A methionine on an exposed strand marks this site on the C2 domain of human cytosolic phospholipase A2, and both chains of the starting antibody Fv close around it. Nothing here comes from an experiment: the structures and all effects on binding are model predictions.

Target sequence: PYQHIIVEHQYSHKFTVVVLRATKVTKGAFGDMLDTPDPYVELFISTTPDSRKRTRHFNNDINPVWNETFEFILDPNQENVLEITLMDANYVMDETLGTATFTVSSMKVGEKKEVPF

Starting design: VH: QVQLVESGGGVVRPGRSLRLSCAASGFTFSEYNMNWVRQAPGKGLEWVAYIFDYGDKKYYRDSVKGRFTISRDDSKNTLYLQMNSLRTEDTAVYYCARDNREEVGRDLYAHIMAVWGLGTTVTVSS VL: DIVMTQSPLSLSVTPGEPASISCRSSQSLLYRGGYNVLDWYLQKPGHSPQLLIYLASNRASGVPDRFSGSGSGTEYTLKISRVEAEDVGVYYCMQFLKRPDTFGQGTKLEIK

Computed backbone of the complex, before any changes:
């Protein structure tokens, strides 16, 4: 699976994430094309006050388009790392389909990027 | 503090309607799947209905299907149960319950009814 | 529907003594990854149910370690190593592997 995210480091204390879409989402360890996921994305920056945010899920969608925007208030004195987790929603258990990280300090303030994961 | 408080119970005659509410506070309501569970006087617990986060999927026990509607208003942090065509066997204390997402293994999060409301009493009698 | 059958339906225990409650399901509750999809609840007199054990063997937050759960497939057990007065109430097992979620009939625990 392939997630497309816009990240923007507007100010030293503000980081914006737009979760755009994913493509070819498959079940985690099984990778079984017979199972169609209900994907959503969870965002986590442990060094922020509202550290965990998530998109809605879409039912049976291997190419979801979320287009949801999230803002984090950063601690500029900490190393801020964005953890991006693709999830499959289910009645019994949600499953992590993949996780990626993005180090906020890799961007300059004022920079805007579209990044695939 | 996470809290769920039900309201809207009462005494009604068979065939009438009631709407139950469950007011949620202390958490981001829109992110959680929710349940209604009932308990007839002197009897055990009985699952009634389920609604996913963002309200897209709903499930019901067969005996209430077509008569009861679960819904949510995330802007008001409130879960609802619309109960139409009430029968005497619907007499019960009704609880709302929140599923917590509990990490239970590598890459897995189980939906566990961990937070329960106080209950509201519905009596359906002639 | 998966039928959950508890035994005993009533239990009277001397304080400090152990107690054991069984729950049998009409179908296996085994889920992918080896998880058993069964929870235990306690309803104290006059109160709402409270979660004790989830997925057969995991204690919920704040539940004393004298409570333990075990079992697999169709057979499950809740054990209390030393019963205390605050443990009085009705114990329910519940499966949520297949809709509708179903509870056992309840086991009433009393103190002698």
């Amino acid at each position: 699976p392939y997630q497309h995210i816009i990240v923007e480091h507007q100010y030293s204390h503000k980081f914006t994430v737009v979760v755009l879409r994913a493509t070819k989402v498959t079940k985690g360890a099984f990778g079984d094309m017979l199972d169609t996921p209900d994907p959503y994305v969870e965002l986590f920056i442990s060094t922020t006050p509202d550290s965990r945010k998530r998109t809605r899920h879409f039912n049976n969608d291997i190419n979801p388009v979320w287009n949801e925007t999230f803002e984090f208030i950063l601690d500029p004195n900490q190393e801020n790392v964005l953890e991006i987790t693709l999830m499959d929603a289910n009645y019994v258990m949600d499953e992590t389909l993949g996780t990626a990280t993005f180090t906020v300090s890799s961007m300059k303030v004022g920079e805007k990027k579209e990044v695939p994961f | 503090q996470v809290q769920l408080v039900e309201s809207g119970g009462g005494v009604v005659r068979p065939g009438r309607s009631l709407r139950l509410s469950c007011a949620a506070s202390g958490f981001t309501f829109s992110e959680y799947n929710m349940n209604w569970v009932r308990q007839a006087p002197g009897k055990g617990l009985e699952w009634v209905a389920y609604i996913f986060d963002y309200g897209d999927k709903k499930y019901y026990r067969d005996s209430v299907k077509g008569r009861f509607t679960i819904s949510r208003d995330d802007s008001k942090n409130t879960l609802y149960l619309q109960m139409n065509s009430l029968r005497t066997e619907d007499t019960a204390v009704y609880y709302c319950a929140r599923d917590n997402r509990e990490e239970v293994g590598r890459d897995l999060y189980a939906h566990i009814m961990a937070v329960w409301g106080l209950g509201t009493t519905v009596t359906v009698s002639s | 529907d998966i039928v959950m059958t508890q035994s005993p339906l009533s239990l009277s225990v001397t304080p400090g003594e152990p107690a054991s409650i069984s729950c049998r399901s009409s179908q296996s509750l085994l889920y992918r990854g080896g998880y058993n999809v069964l929870d235990w609840y306690l309803q104290k007199p006059g109160h709402s149910p409270q979660l004790l054990i989830y997925l057969a063997s995991n204690r919920a937050s704040g539940v004393p370690d004298r409570f333990s759960g075990s079992g697999s497939g169709t057979e499950y057990t809740l054990k209390i190593s030393r019963v205390e007065a605050e443990d009085v109430g009705v114990y329910y097992c519940m499966q949520f592997l297949k809709r509708p979620d179903t509870f056992g009939q309840g086991t009433k625990l009393e103190i002698k």

Binder residues carry H: (heavy chain) or L: (light chain), and target residues have no prefix. Numbering is sequential along each chain, with no antibody scheme.

At the start, CDR-H3 pairs with the backbone of V92, D94 and T96, while CDR-H2 meets D38, R54 and R56. The light chain helps cover Y91, V92 and the methionine, M93. Each variant is built on the working design, the best so far, and only improvements carry forward.

## Variant 1: CDR-H2

As long as H:Y54E and H:D56E are included, the binder is predicted to underperform the working design. H:E54 rests against R56 and H57 but gives up the tyrosine's contact with R54, and H:E56 loses the aspartate's salt bridge to R56. Extra negative charge apparently cannot replace a good fit beside these arginines.

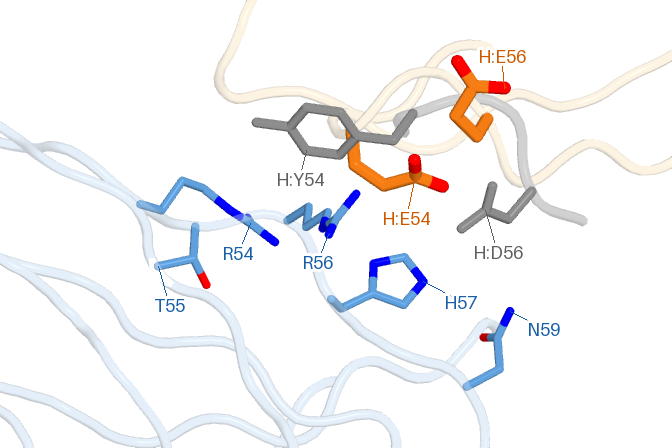
H:Y54E and H:D56E near R54, R56 and H57, with old side chains gray, new ones orange and target residues blue. Throughout, dashed lines are the polar contacts of just the one model drawn; the text follows the consensus of the predictions, so the two can differ.

## Variant 2: CDR-H3

Think of H:Y109F with H:H111K as a predicted downgrade to binding. H:F109 keeps the backbone hydrogen bond to D94 but leaves M87. H:K111 forms a salt bridge with D94 but lacks the histidine's contact with M93. The new charge pair may not repay the lost methionine packing.

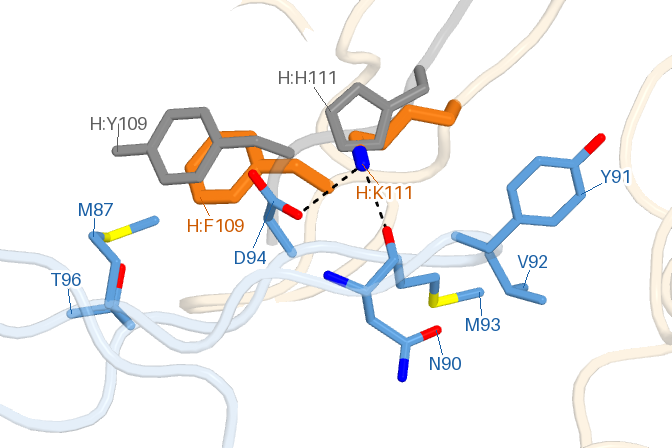
H:Y109F and H:H111K with M87, M93 and D94.

## Variant 3: CDR-H2, H3 and L3

In terms of modelled binding, H:D53S, H:R101Y and L:F96L put the binder on par with the working design. H:S53 loses the salt bridge to R54, H:Y101 trades bonds to Y40 and E42 for packing against D94, and L:L96 only grazes V92. New hydrogen bonds from H:E31 and H:Y54 to the R54 backbone may compensate.

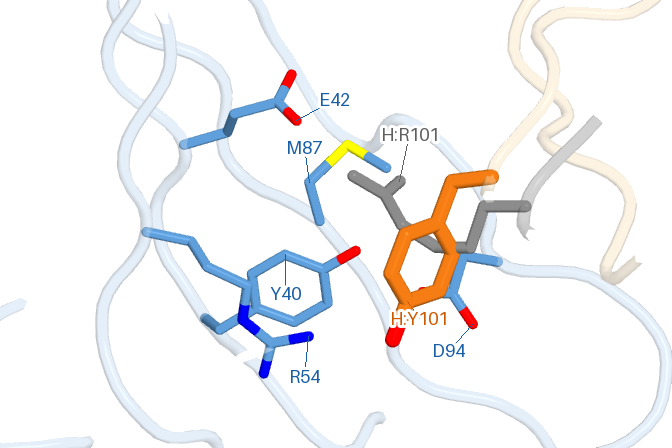
H:R101Y among Y40, E42, R54 and D94.

## Variant 4: CDR-H2 and H3

The interaction made by the H:F52R, H:H111R variant keeps the predicted strength of the working design. H:R52 gives up ring contacts with N90 and Y91 for a salt bridge to D38 and hydrogen bonds to H57, N59 and the A89 backbone. H:R111 still holds the V92 backbone but exchanges N90, M93 and D94 for Y91. Gains and losses seem to cancel.

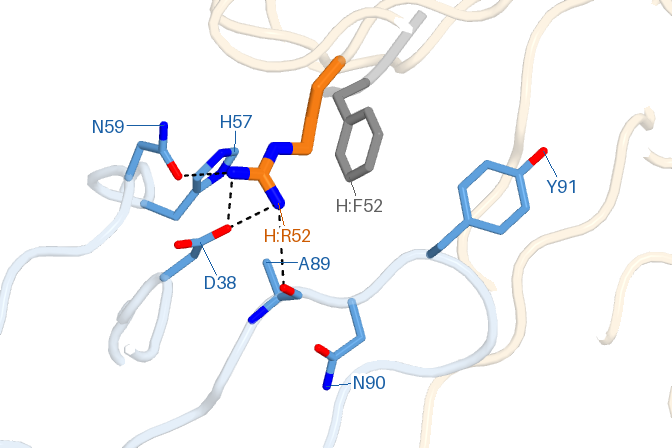
H:F52R beside D38, H57, N59 and Y91.

## Variant 5: CDR-H3 and L2

The computed binding outlook for H:R101Y with L:L55M is likely negative. H:Y101 hydrogen-bonds to Y40 but cannot replace the salt bridge to E42, while L:M55 touches M93 as the leucine does. Since H:R101Y is tolerated in variant 3, the cost may depend on its surroundings: here H:F52 also slips off H57 and N90.

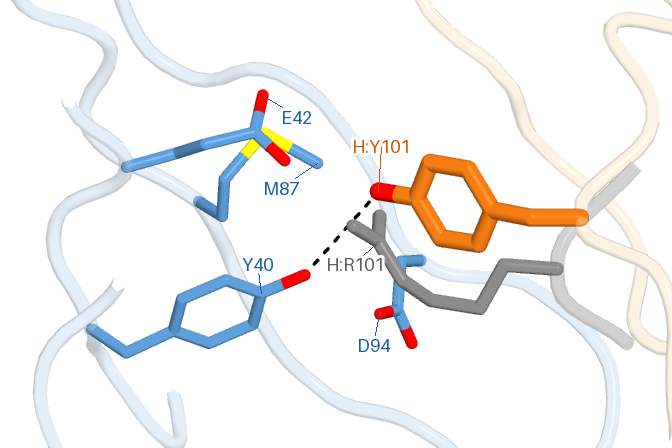
H:R101Y with Y40, E42, M87 and D94.

## Variant 6: CDR-H2, H3 and L1

As long as H:D56W, H:D107N and L:R32I are included together, the binder is expected to track the working design closely. Salt bridges to R56 and E95 disappear, but H:W56 lies against H57, F58 and N59, and L:I32 against F30, G31 and M33. H:N107 holds T96 as before. Packing seems to substitute for charge pairing here.

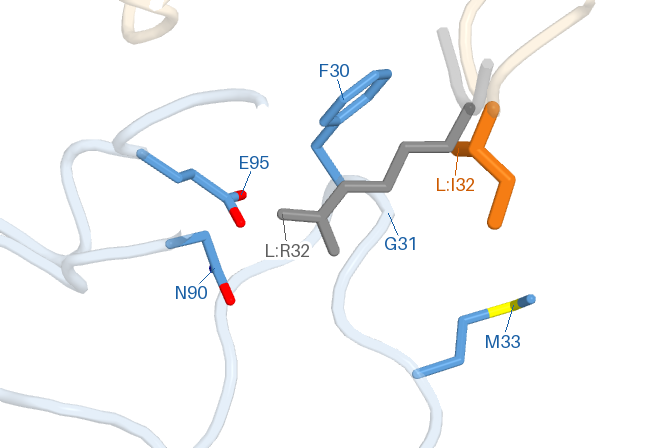
L:R32I near F30, G31, M33 and E95.

## Variant 7: CDR-H3 and L1

Think of H:Y109I with L:R32Y as a predicted upgrade to binding. H:I109 preserves both the M87 contact and the backbone bond to D94, while L:Y32 stays on F30 without the arginine's salt bridge to E95. These contacts do not explain the gain, although H:D56 picks up a hydrogen bond to N59 elsewhere. Both mutations enter the working design.

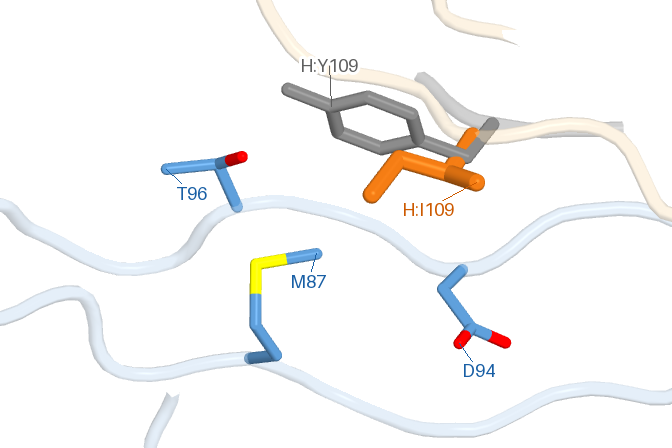
H:Y109I beside M87, D94 and T96.

## Variant 8: CDR-H1 and L1

For binding the target, H:E31Q and L:V37L are predicted to leave the binder level with the working design. H:Q31 still lies against R54 and adds a hydrogen bond to it from its own backbone. L:L37, though larger than valine, only brushes V92 and M93. The small changes may offset each other.

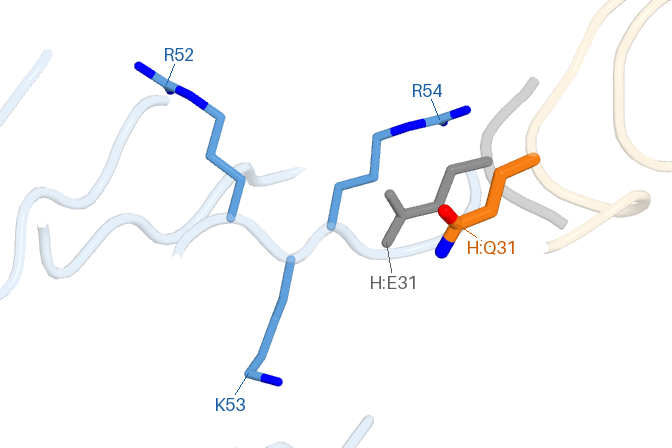
H:E31Q next to R52, K53 and R54.

## Variant 9: CDR-H2, H3 and L1

The modelled interaction of the H:K57R, H:H111R, L:Y32R variant loses strength against the working design. H:R57 keeps the salt bridge to D38. H:R111 pairs with D94 but releases N90 and M93, and L:R32 leaves F30 for E95. These last two arginines also approach R54 and K27 respectively, so repulsion may eat into their salt bridges' value.

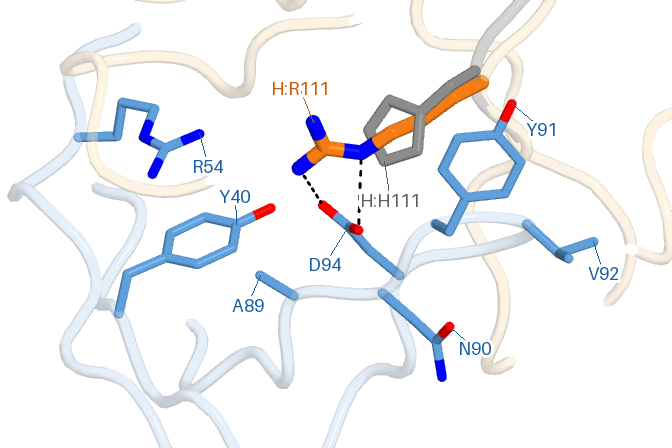
H:H111R among R54, N90, V92 and D94.

## Variant 10: CDR-H3

For H:I109K with H:H111N, the predicted binding outlook is likely neutral. H:K109 reaches E42 but sits near the positive R52, and H:R101 loses its own bonds to E42 and Y40, so one salt bridge seems simply to replace another. H:N111 sheds the histidine's packing but preserves its hydrogen bonds and adds one to the Y91 backbone.

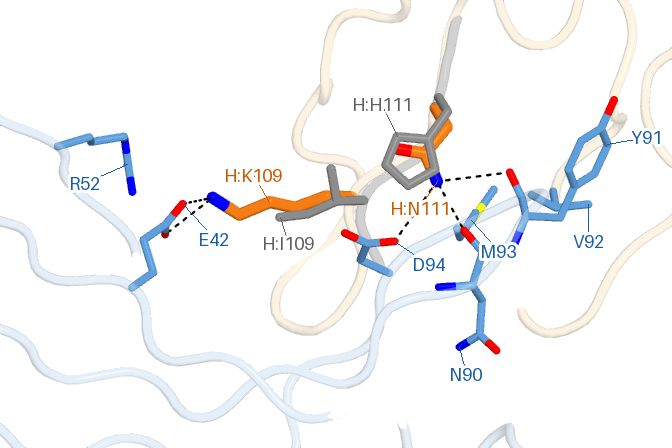
H:I109K and H:H111N with E42, R52, N90 and D94.

## Variant 11: CDR-H3

As long as H:D107Y and H:I109Y are included, the binder is predicted to outbind the working design. Where the aspartate offers only a backbone bond to T96, H:Y107 also spreads over T85, M87 and T96 and hydrogen-bonds to E83. The restored H:Y109 now bonds to E42 and R52 while covering E42, M87 and D94. Tyrosine plausibly suits this sheet because its ring covers the surface while its hydroxyl reaches charged neighbours. Both mutations carry forward.

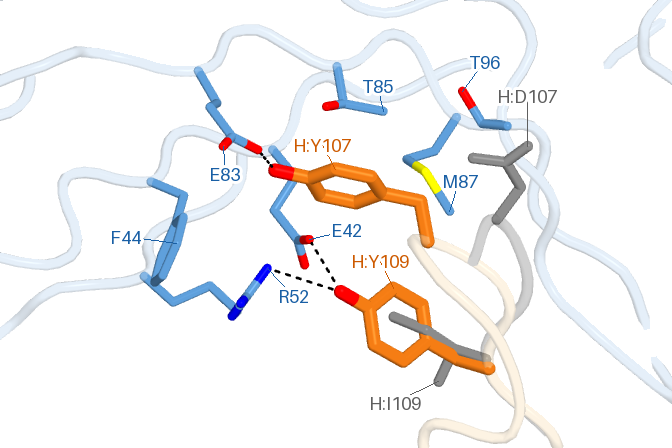
H:D107Y and H:I109Y near E42, R52, E83, T85 and M87, with the old binder laid onto the new pose.

## Variant 12: CDR-H3 and L3

Think of H:R101K with L:D101S as a computed step down in binding. H:K101 keeps a salt bridge to D94 but loses Y40 and E42, probably because a single amine cannot span what arginine's broad tip can. L:S101 retains the hydrogen bond to Y91 without the packing. Either mutation could contribute.

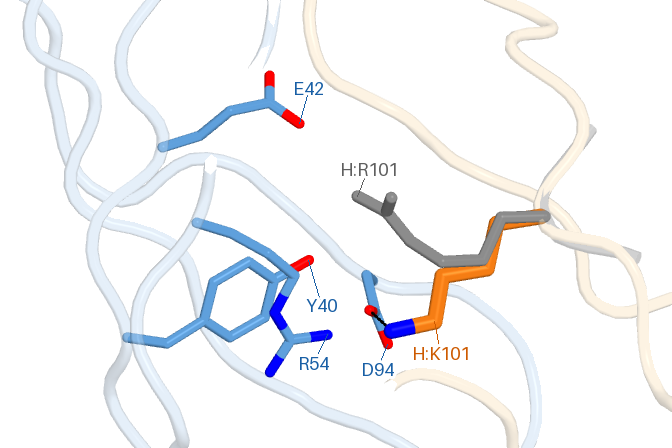
H:R101K among Y40, E42, R54 and D94.

## Variant 13: CDR-H3

In terms of predicted binding, H:R106N and H:Y109K make the binder far inferior to the working design. H:N106 loses the salt bridge to E83, and H:Y107 lets go of E83 too. H:K109 pairs with E42 but brings positive charge beside R52, the tyrosine's hydrogen-bond partner. The same lysine is tolerated in variant 10, where it replaces isoleucine, so losing the tyrosine and the E83 contacts is the likelier cost.

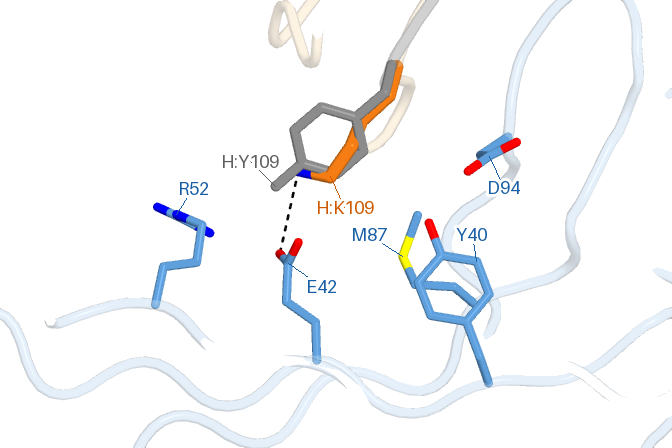
H:Y109K beside E42, R52, M87 and D94.

## Variant 14: CDR-H3

The interaction made by the H:Y107S, H:H111A variant is predicted to lose a great deal of strength against the working design. Backbone bonds to T96 and V92 survive, but H:S107 gives up E83 and the packing across the sheet, and H:A111 gives up N90, M93 and D94. Backbone pairing apparently needs support from side chains.

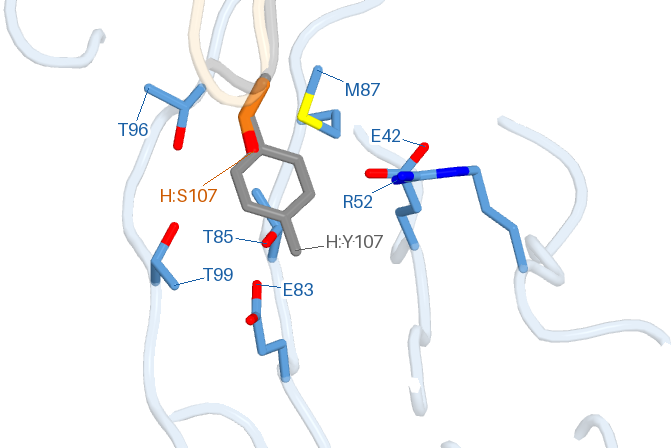
H:Y107S near E83, T85, M87 and T96.

## Variant 15: CDR-H3 and L1

With H:A110V, H:H111N and L:Y32S, the modelled binding outlook is likely negative. H:V110 touches M93 just as alanine does, while H:N111 keeps the histidine's hydrogen bonds but not its M93 contact. L:S32 leaves F30 and finds no lasting partner, which may account for part of the decline.

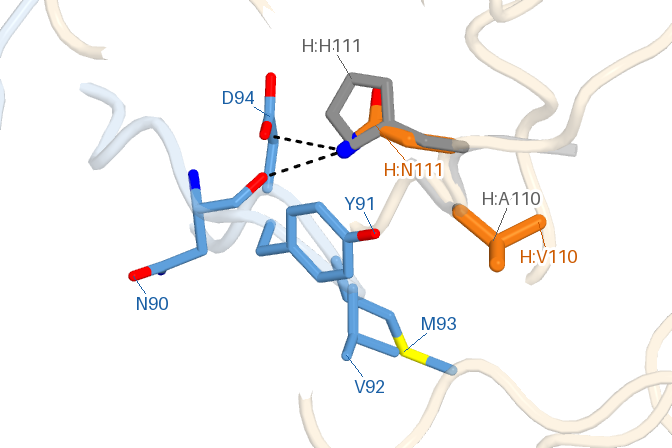
H:A110V and H:H111N along N90, V92, M93 and D94.

## Variant 16: CDR-L1

With L:Y31M and L:Y32V included, the binder is expected to stay close to the working design. L:M31 holds V92 but not M93, and L:V32 leaves F30 and only skims M93. The binder shifts on the target, and new backbone bonds between H:Y54 and H57 may make up for the missing rings.

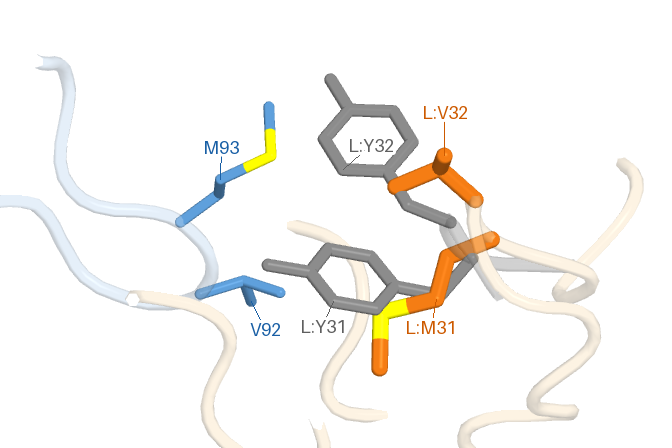
L:Y31M and L:Y32V by V92 and M93, with the old binder laid onto the new pose.

## Variant 17: CDR-H3 and L1

Think of H:H111N, L:Y32R and L:G33N as a slight predicted upgrade to binding. H:N111 again keeps the bonds to N90, V92 and D94 while releasing M93. L:R32 trades F30 for a salt bridge to E95, despite nearby K27, and L:N33 hydrogen-bonds to E95 where glycine merely grazes F30. This shared hold on E95 may supply the gain, though no variant isolates it. All three mutations are kept.

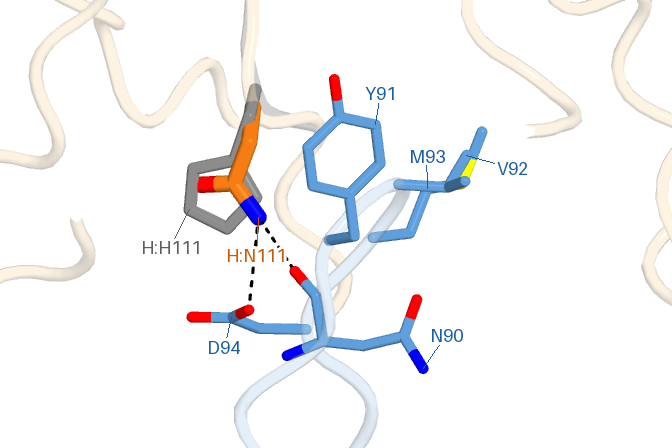
H:H111N beside N90, V92, M93 and D94.

## Variant 18: CDR-H3, L1 and L3

In terms of computed binding, H:Y107M, L:R32H and L:R99F make the binder inferior to the working design. H:M107 touches T85 and T96 but loses E83, M87 and the backbone bond to T96. L:H32 contacts F30 and hydrogen-bonds to E95 in place of the salt bridge, while L:F99 stays on Y91. The loss of H:Y107 is a plausible cause.

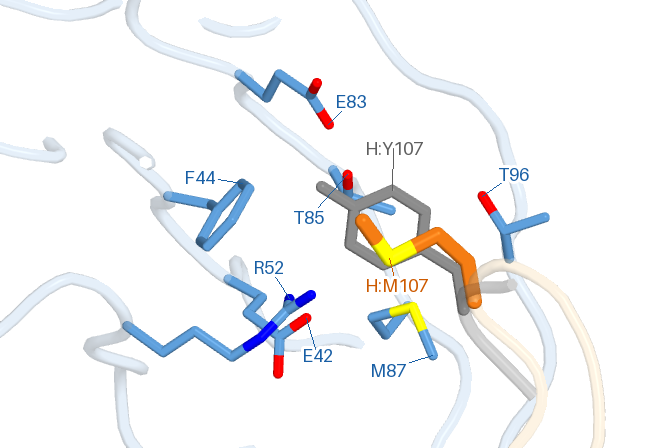
H:Y107M near E83, T85, M87 and T96.

## The final design

The best design is variant 17, which differs from the start by H:D107Y, H:H111N and L:G33N. It is predicted to bind far better than the starting design, with moderate confidence in the modelled interface.

Final design: VH: QVQLVESGGGVVRPGRSLRLSCAASGFTFSEYNMNWVRQAPGKGLEWVAYIFDYGDKKYYRDSVKGRFTISRDDSKNTLYLQMNSLRTEDTAVYYCARDNREEVGRYLYANIMAVWGLGTTVTVSS VL: DIVMTQSPLSLSVTPGEPASISCRSSQSLLYRNGYNVLDWYLQKPGHSPQLLIYLASNRASGVPDRFSGSGSGTEYTLKISRVEAEDVGVYYCMQFLKRPDTFGQGTKLEIK

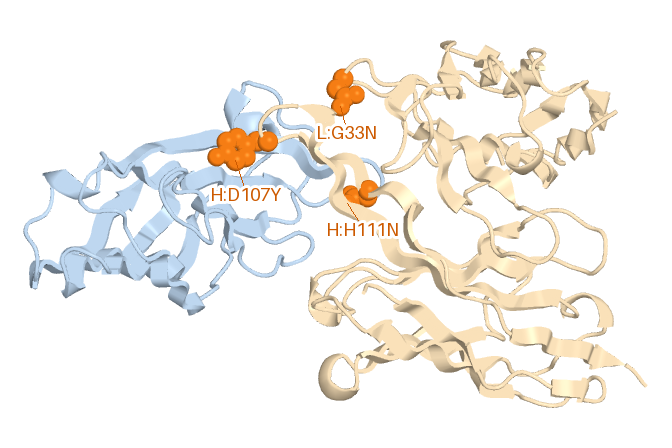
The final complex, with the target pale blue, the binder pale orange and side chains that differ from the start as orange spheres.

## What this target wants

The predictions favor a CDR-H3 that pairs with the backbone of V92, D94 and T96 and lays tyrosines from H:107 and H:109 across the sheet around M87. They favor arginines at H:101 and H:106 for E42 and E83, and histidine or asparagine at H:111 to link N90 with D94.

Around that core, the preferred design keeps the aromatic H:Y50, H:F52 and H:Y59 against Y91, and nonpolar or aromatic side chains around V92 and M93. H:D53 and H:K57 complement R54 and D38. L:32 accepts either packing against F30 or a salt bridge to E95, the latter alongside asparagine at L:33.

The predictions argue against small side chains at both H:107 and H:111, removing H:R106 together with H:Y109, paired glutamates at H:54 and H:56, and leaving L:32 without a partner in an unchanged pose. Every variant combines mutations, so preferences at single positions remain inferences.